Engineer: This site on a SnoaL-like domain-containing protein from Devosiaceae mixes aspartates and arginines with exposed hydrophobic side chains, mostly on helices and loops. How does an antibody Fv pair with those charges while covering the greasy parts?

The target is: MTQLIDVVRAYFRGIEQGDLNAVLDCYWDDAVQIEWPNRLKAKGDRRGIAQLAADFGKGRALLSRQSYEVERFAETANYVVVEVLWRGSLAMPVGKLAAGNEMVAHSSIAFDFRDGRITSQRNYDCFEEF

The starting Fv is: VH: EVQLVQSGAEVKKPGESLRISCKGSGYTFTGYGITWVRQMPGKGLEWMGRIQPKVGLTNYSPSFQGHVTISADKSISTAYLQWSSLKASDTAMYYCARIEDPAQLGLLYWGQGTLVTVSS VL: DIQMTQSPSSLSASVGDRVTITCRASQSVSKYLNWYQQKPGKAPKLLIYAASSLQSGVPSRFSGSGSGTDFTLTISSLQPEDFATYYCQQSLTTELWTFGQGTKVEIK

Analyst: All structures and outcomes here are model predictions, and none is an experimental result. H: and L: mark the binder's heavy and light chains, each numbered sequentially, and target residues have no prefix. Each mutant is compared with the template, the best design so far.

Engineer: Tag the H:P53->M mutant: better, worse or tie?

Analyst: Far worse, as predicted. Neither side chain at this CDR-H2 position holds a steady target contact. H:K54 gains contact with L24, but H:Q52 loses its hydrogen bond to D25 and H:T30 its packing against D29. Proline may shape the loop for its neighbours.

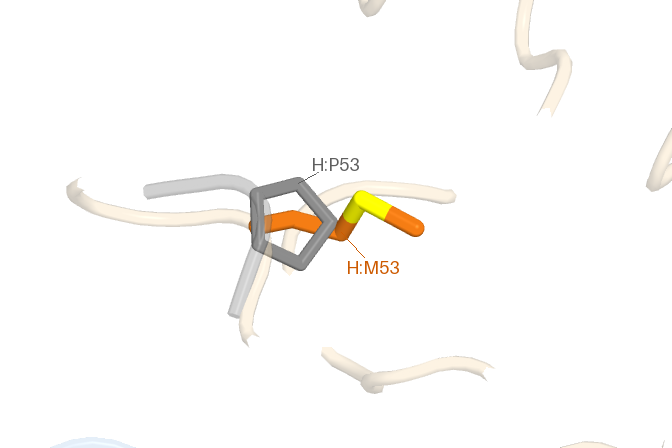
H:P53->M has no target residue near enough to show; close-ups use gray for the old side chain, orange for the new and blue for the target. In every panel, a dashed line is a polar contact in that particular model; the text goes by what most predictions agree on, which may be fewer bonds.

Engineer: Rate H:G31->L with H:R50->Q as a change to binding.

Analyst: Most likely very harmful. In the template, the H:G31 backbone in CDR-H1 hydrogen-bonds to R117, while H:R50 in CDR-H2 lies against N21 and forms a salt bridge with D25. The mutant has no reliable placement. Added bulk or lost charge could be responsible.

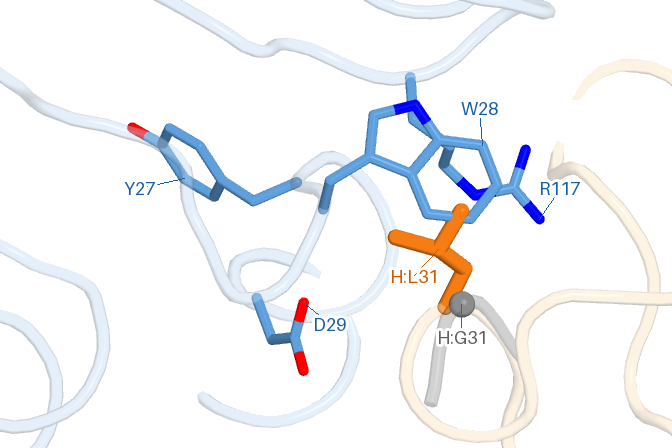
H:G31->L is overlaid on the template's pose near W28, D29 and R117.

Engineer: Does H:Q52->S with H:P102->A cost us binding?

Analyst: Yes, a large loss is predicted. H:Q52 touches L24 and hydrogen-bonds to D25, and H:P102 in CDR-H3 nestles against D25, C26 and R117. Both replacements are smaller and might leave gaps, but the docking is too uncertain to apportion blame.

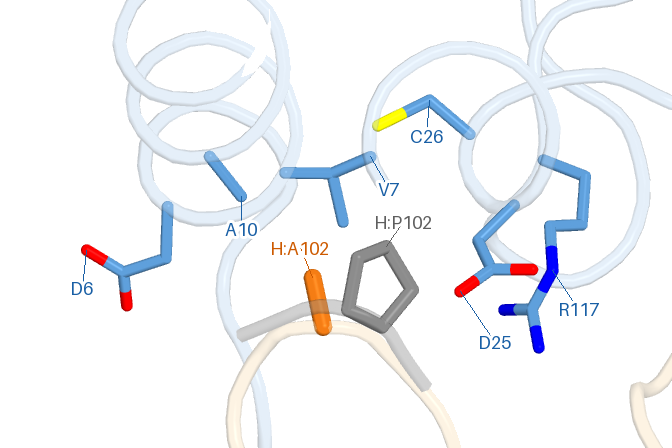
H:P102->A is overlaid on the template's pose near D25, C26 and R117.

Engineer: Can you tell me whether H:V55->D damages the interface?

Analyst: Yes, binding likely suffers badly. This CDR-H2 valine only grazes L24, I49 and A53, and the mutant finds no dependable position. A carboxylate probably pays to shed water beside that nonpolar patch, with nothing to pair with.

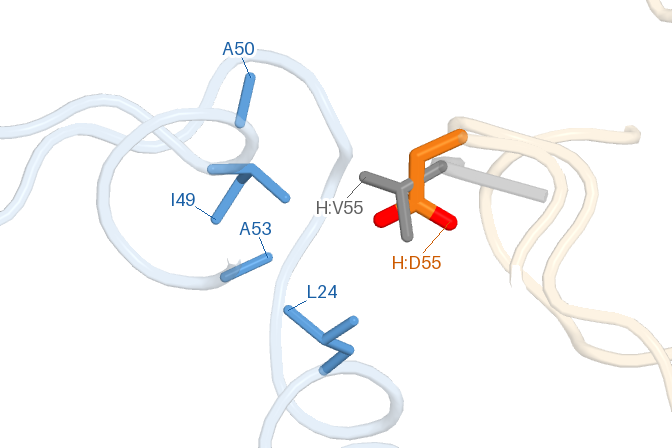
H:V55->D is overlaid on the template's pose beside L24, I49 and A53.

Engineer: Suppose H:T30->R were present. Would this be a poorer binder?

Analyst: Yes, far poorer in the prediction. The threonine rests against D29 and hydrogen-bonds to it. Arginine looks complementary to aspartate, yet no convincing complex emerges. The spacing may suit a short hydroxyl side chain better.

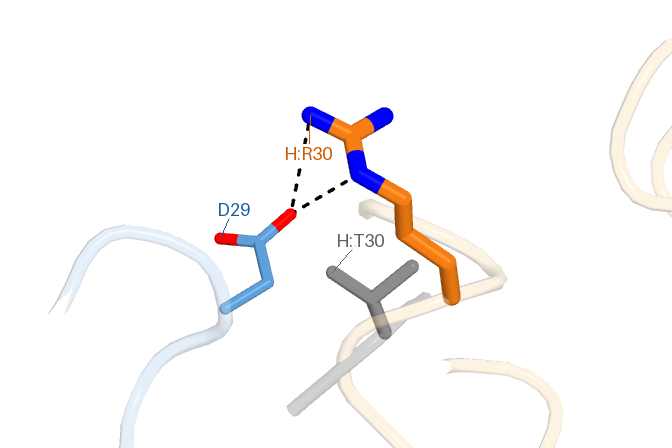
H:T30->R is shown beside D29.

Engineer: I'm considering ordering H:V55->R with H:D101->N. Better or worse than the template?

Analyst: Much worse; predicted binding drops and the placement becomes uncertain. Position 55 again brings charge to the nonpolar patch, while CDR-H3 alters the aspartate that touches and hydrogen-bonds to T2. Either could matter.

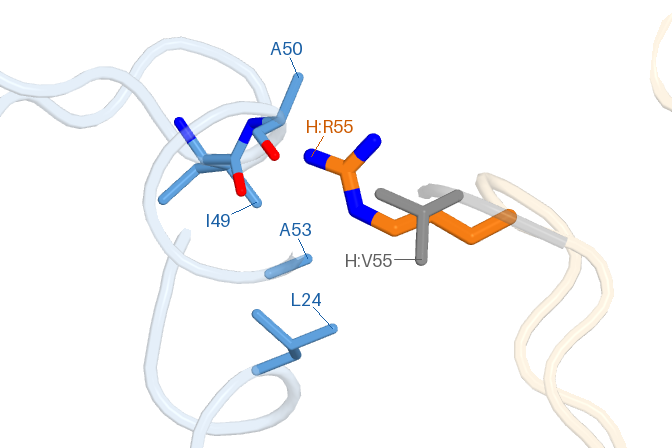
H:V55->R is shown with L24, I49 and A53.

Engineer: How would you tag H:R50->K with H:L57->R?

Analyst: Far worse, by prediction, with no trustworthy docking. Lysine shortens the side chain that reaches D25, and arginine replaces a CDR-H2 leucine covering L20 and N21. This pair cannot separate altered salt-bridge geometry from lost hydrophobic cover.

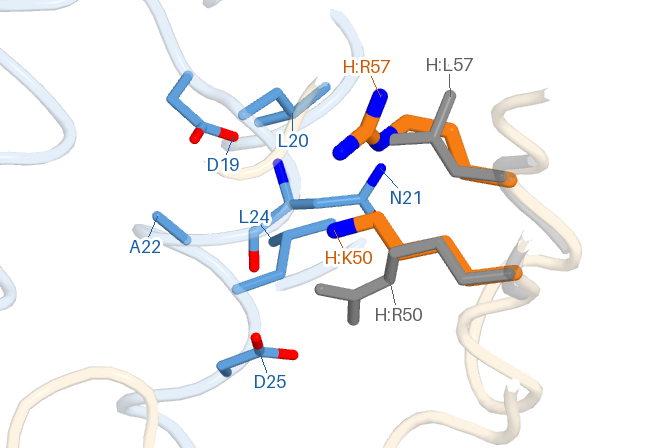
H:L57->R and H:R50->K are overlaid on the template's pose near L20, N21 and D25.

Engineer: How do you rate H:R50->T with L:T93->N?

Analyst: Very harmful, most likely. Threonine cannot reproduce the salt bridge to D25, while L:T93 in CDR-L3 only brushes Q17 and D19. The heavy-chain replacement is the likelier culprit, though the unresolved binding mode leaves that open.

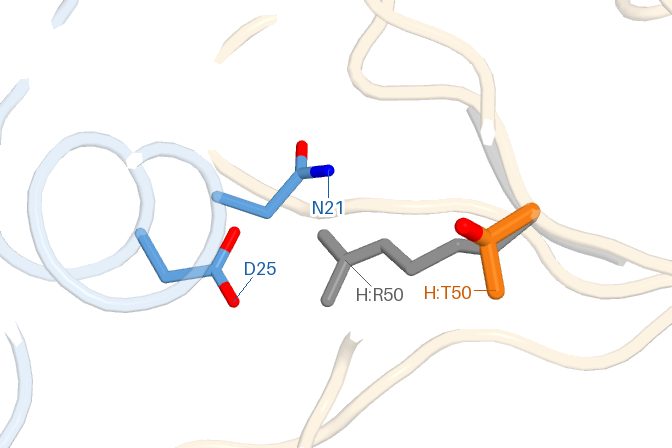
H:R50->T is overlaid on the template's pose with N21 and D25.

Engineer: Does H:R50->K alone cost anything?

Analyst: Yes, much of the predicted binding, along with any settled placement. Keeping the positive charge is therefore insufficient. Arginine's reach and flat guanidinium group may be what let it meet D25 while lying against N21.

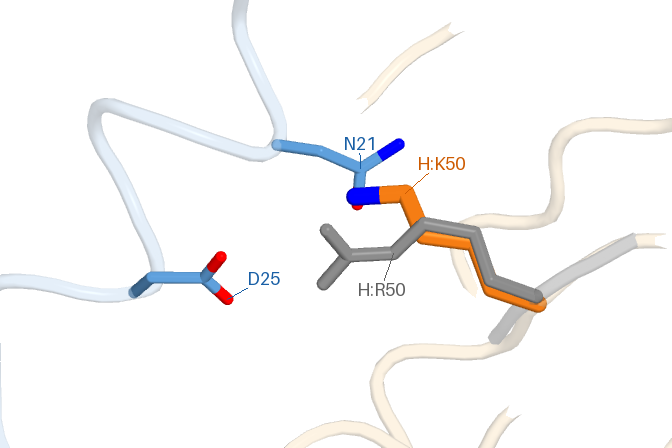
H:R50->K is overlaid on the template's pose beside N21 and D25.

Engineer: Would H:P102->L damage the interface?

Analyst: Yes, binding likely suffers severely. Proline fits against D25, C26 and R117, whereas the leucine mutant cannot be placed reliably. Taken with the earlier alanine pair, this suggests that the ring's compact shape or backbone restraint matters more than hydrophobicity.

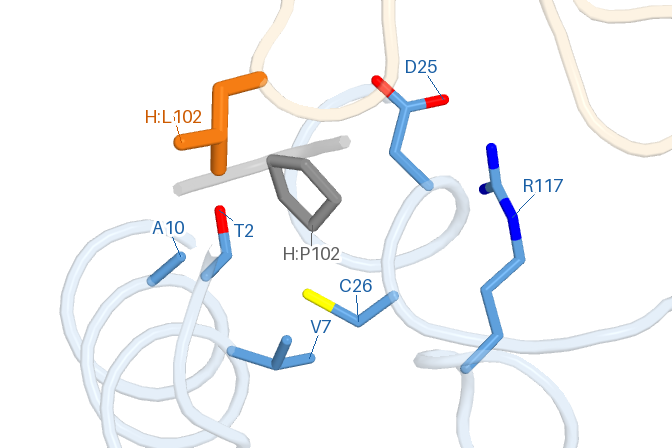
H:P102->L is shown with D25, C26 and R117.

Engineer: With H:T58->A and H:Q104->H, would the binder be poorer?

Analyst: No, it is predicted to be better, and both replacements enter the template. Position 58 in CDR-H2 has no stable target contact before or after. Position 104 in CDR-H3 goes from none to a faint touch on T2. That hardly explains the gain, and neither replacement can take the credit alone.

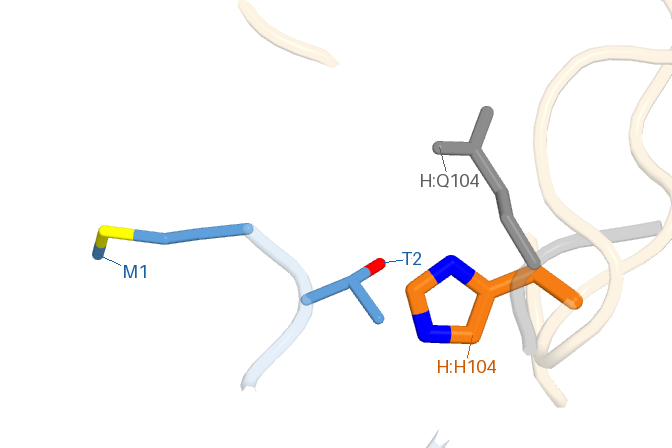
H:Q104->H is shown near M1 and T2.

Engineer: If I order H:R50->S with L:Y32->V, should I expect better or worse binding?

Analyst: Expect far worse, with no credible docked arrangement. Serine gives up the salt bridge to D25. Valine lacks the ring and hydroxyl of the CDR-L1 tyrosine, which lies against R13 and hydrogen-bonds to it. Both losses could contribute.

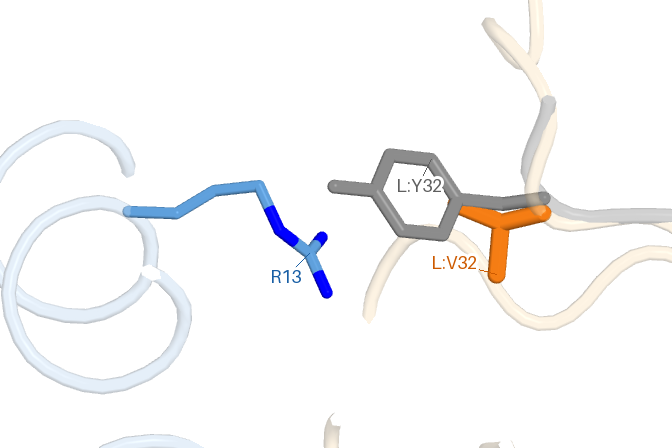
L:Y32->V is overlaid on the template's pose beside R13.

Engineer: Better, worse or tie for H:E100->L?

Analyst: Better, as modelled, so it joins the template. The CDR-H3 glutamate hydrogen-bonds to R117 through its backbone, while leucine makes no lasting target contact. However, H:Y32 now lies against R117 and hydrogen-bonds to it, though H:R50 loses its packing against N21. The benefit may be indirect, through rearrangement around R117.

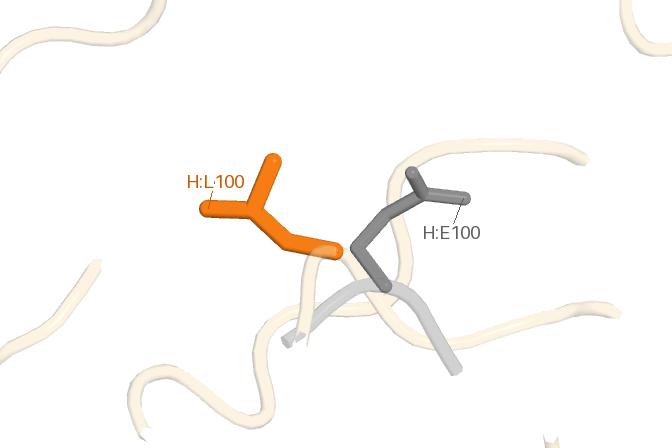
H:E100->L is shown with no target residue close enough to draw.

Engineer: Rate the reversion H:H104->Q.

Analyst: Neutral, most likely, and the template keeps histidine. In this template the histidine touches and hydrogen-bonds to T2, while glutamine only skims it. That contact seems to add little, although this does not prove that H:A58 drove the earlier gain.

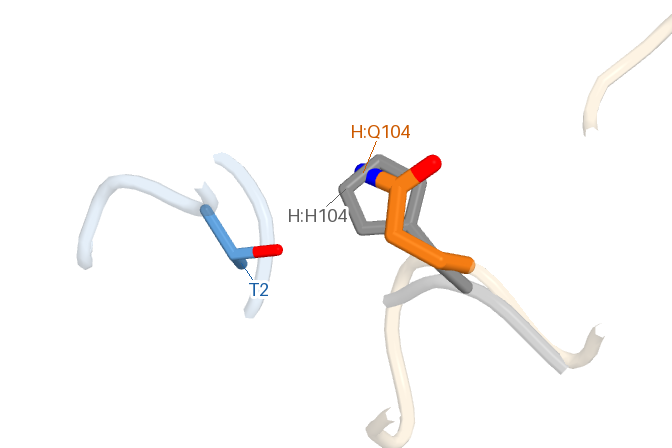
H:H104->Q is shown beside T2.

Engineer: Does L:E95->K cost us binding?

Analyst: No, it gains predicted binding and is carried forward. The CDR-L3 glutamate sits near D19, like charge against like. Lysine instead rests against D19 and hydrogen-bonds to the backbones of Q17 and G18. H:L57 also gains a backbone hydrogen bond to N21, while L:T94 loses one to the A22 backbone. Replacing repulsion with a donor for backbone carbonyls plausibly explains the gain.

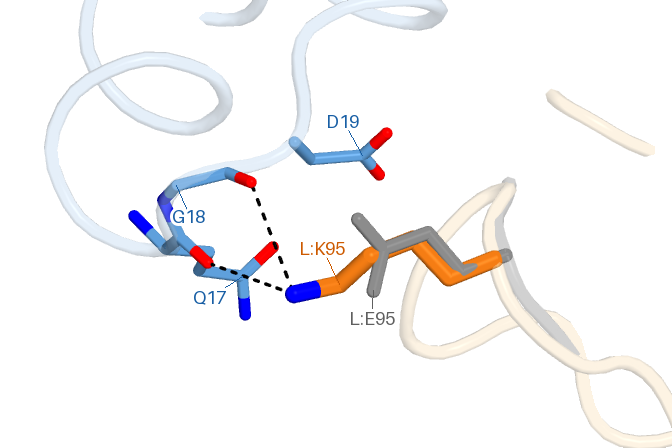
L:E95->K is shown with Q17, G18 and D19.

Engineer: Can you tell whether H:Y32->P with H:R50->D damages the interface?

Analyst: Yes, binding likely suffers. Proline still touches R117 but lacks tyrosine's hydrogen bond, and aspartate trades the D25 salt bridge for a hydrogen bond to N21. The H:G33 backbone picks up D25, H:V55 shifts from L24 to I49, and H:K54 loses a salt bridge with D29.

The drop is milder than for the other H:R50 mutants, so this template can apparently dock without that arginine. The new contacts seem not to repay the losses, and neither replacement is kept.

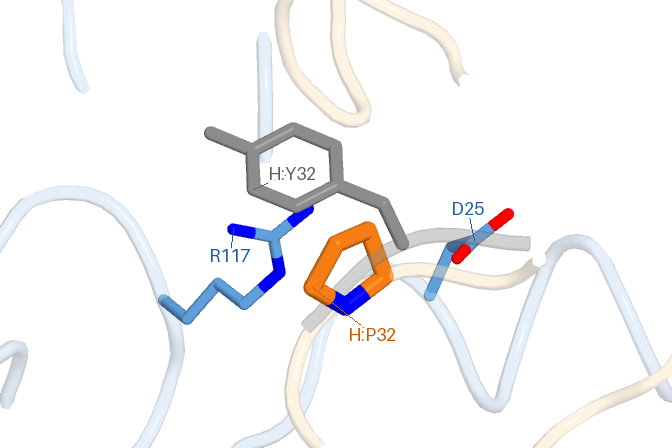
H:Y32->P is shown with D25 and R117.

Engineer: Which design comes out best overall?

Analyst: The one carrying H:T58->A, H:E100->L, H:Q104->H and L:E95->K. It is predicted to bind far better than the start, with a confidently modelled interface.

Its sequence is: VH: EVQLVQSGAEVKKPGESLRISCKGSGYTFTGYGITWVRQMPGKGLEWMGRIQPKVGLANYSPSFQGHVTISADKSISTAYLQWSSLKASDTAMYYCARILDPAHLGLLYWGQGTLVTVSS VL: DIQMTQSPSSLSASVGDRVTITCRASQSVSKYLNWYQQKPGKAPKLLIYAASSLQSGVPSRFSGSGSGTDFTLTISSLQPEDFATYYCQQSLTTKLWTFGQGTKVEIK

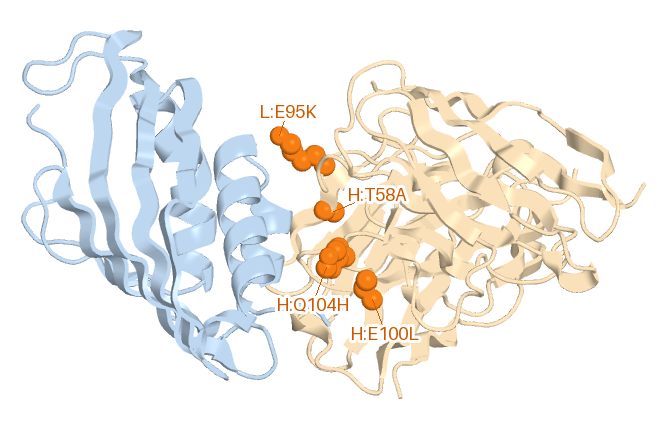
The whole final complex shows the target in pale blue, the binder in pale orange and the changed side chains as orange spheres.

Engineer: What does this target want from a binder?

Analyst: The predictions favor arginine at H:50 for D25, a short hydroxyl side chain at H:30 for D29, and proline at H:53 and H:102. They favor nonpolar H:V55 beside L24, lysine at L:95 by the Q17 to D19 stretch, and leucine over glutamate at H:100. H:104 accepts histidine or glutamine.

The modelled interface also rests on tyrosines at H:32 and L:32 against R117 and R13, H:Q52 on D25, H:L57 over L20, and H:K54 reaching D29 and the target backbone, though none of these is varied alone.

Avoid charge beside the L24 and I49 patch, an acid at L:95 facing D19, and bulky substitutes for the prolines. Opposite charge alone is not enough: the predictions favor it where the side chain's length and shape also appear to fit.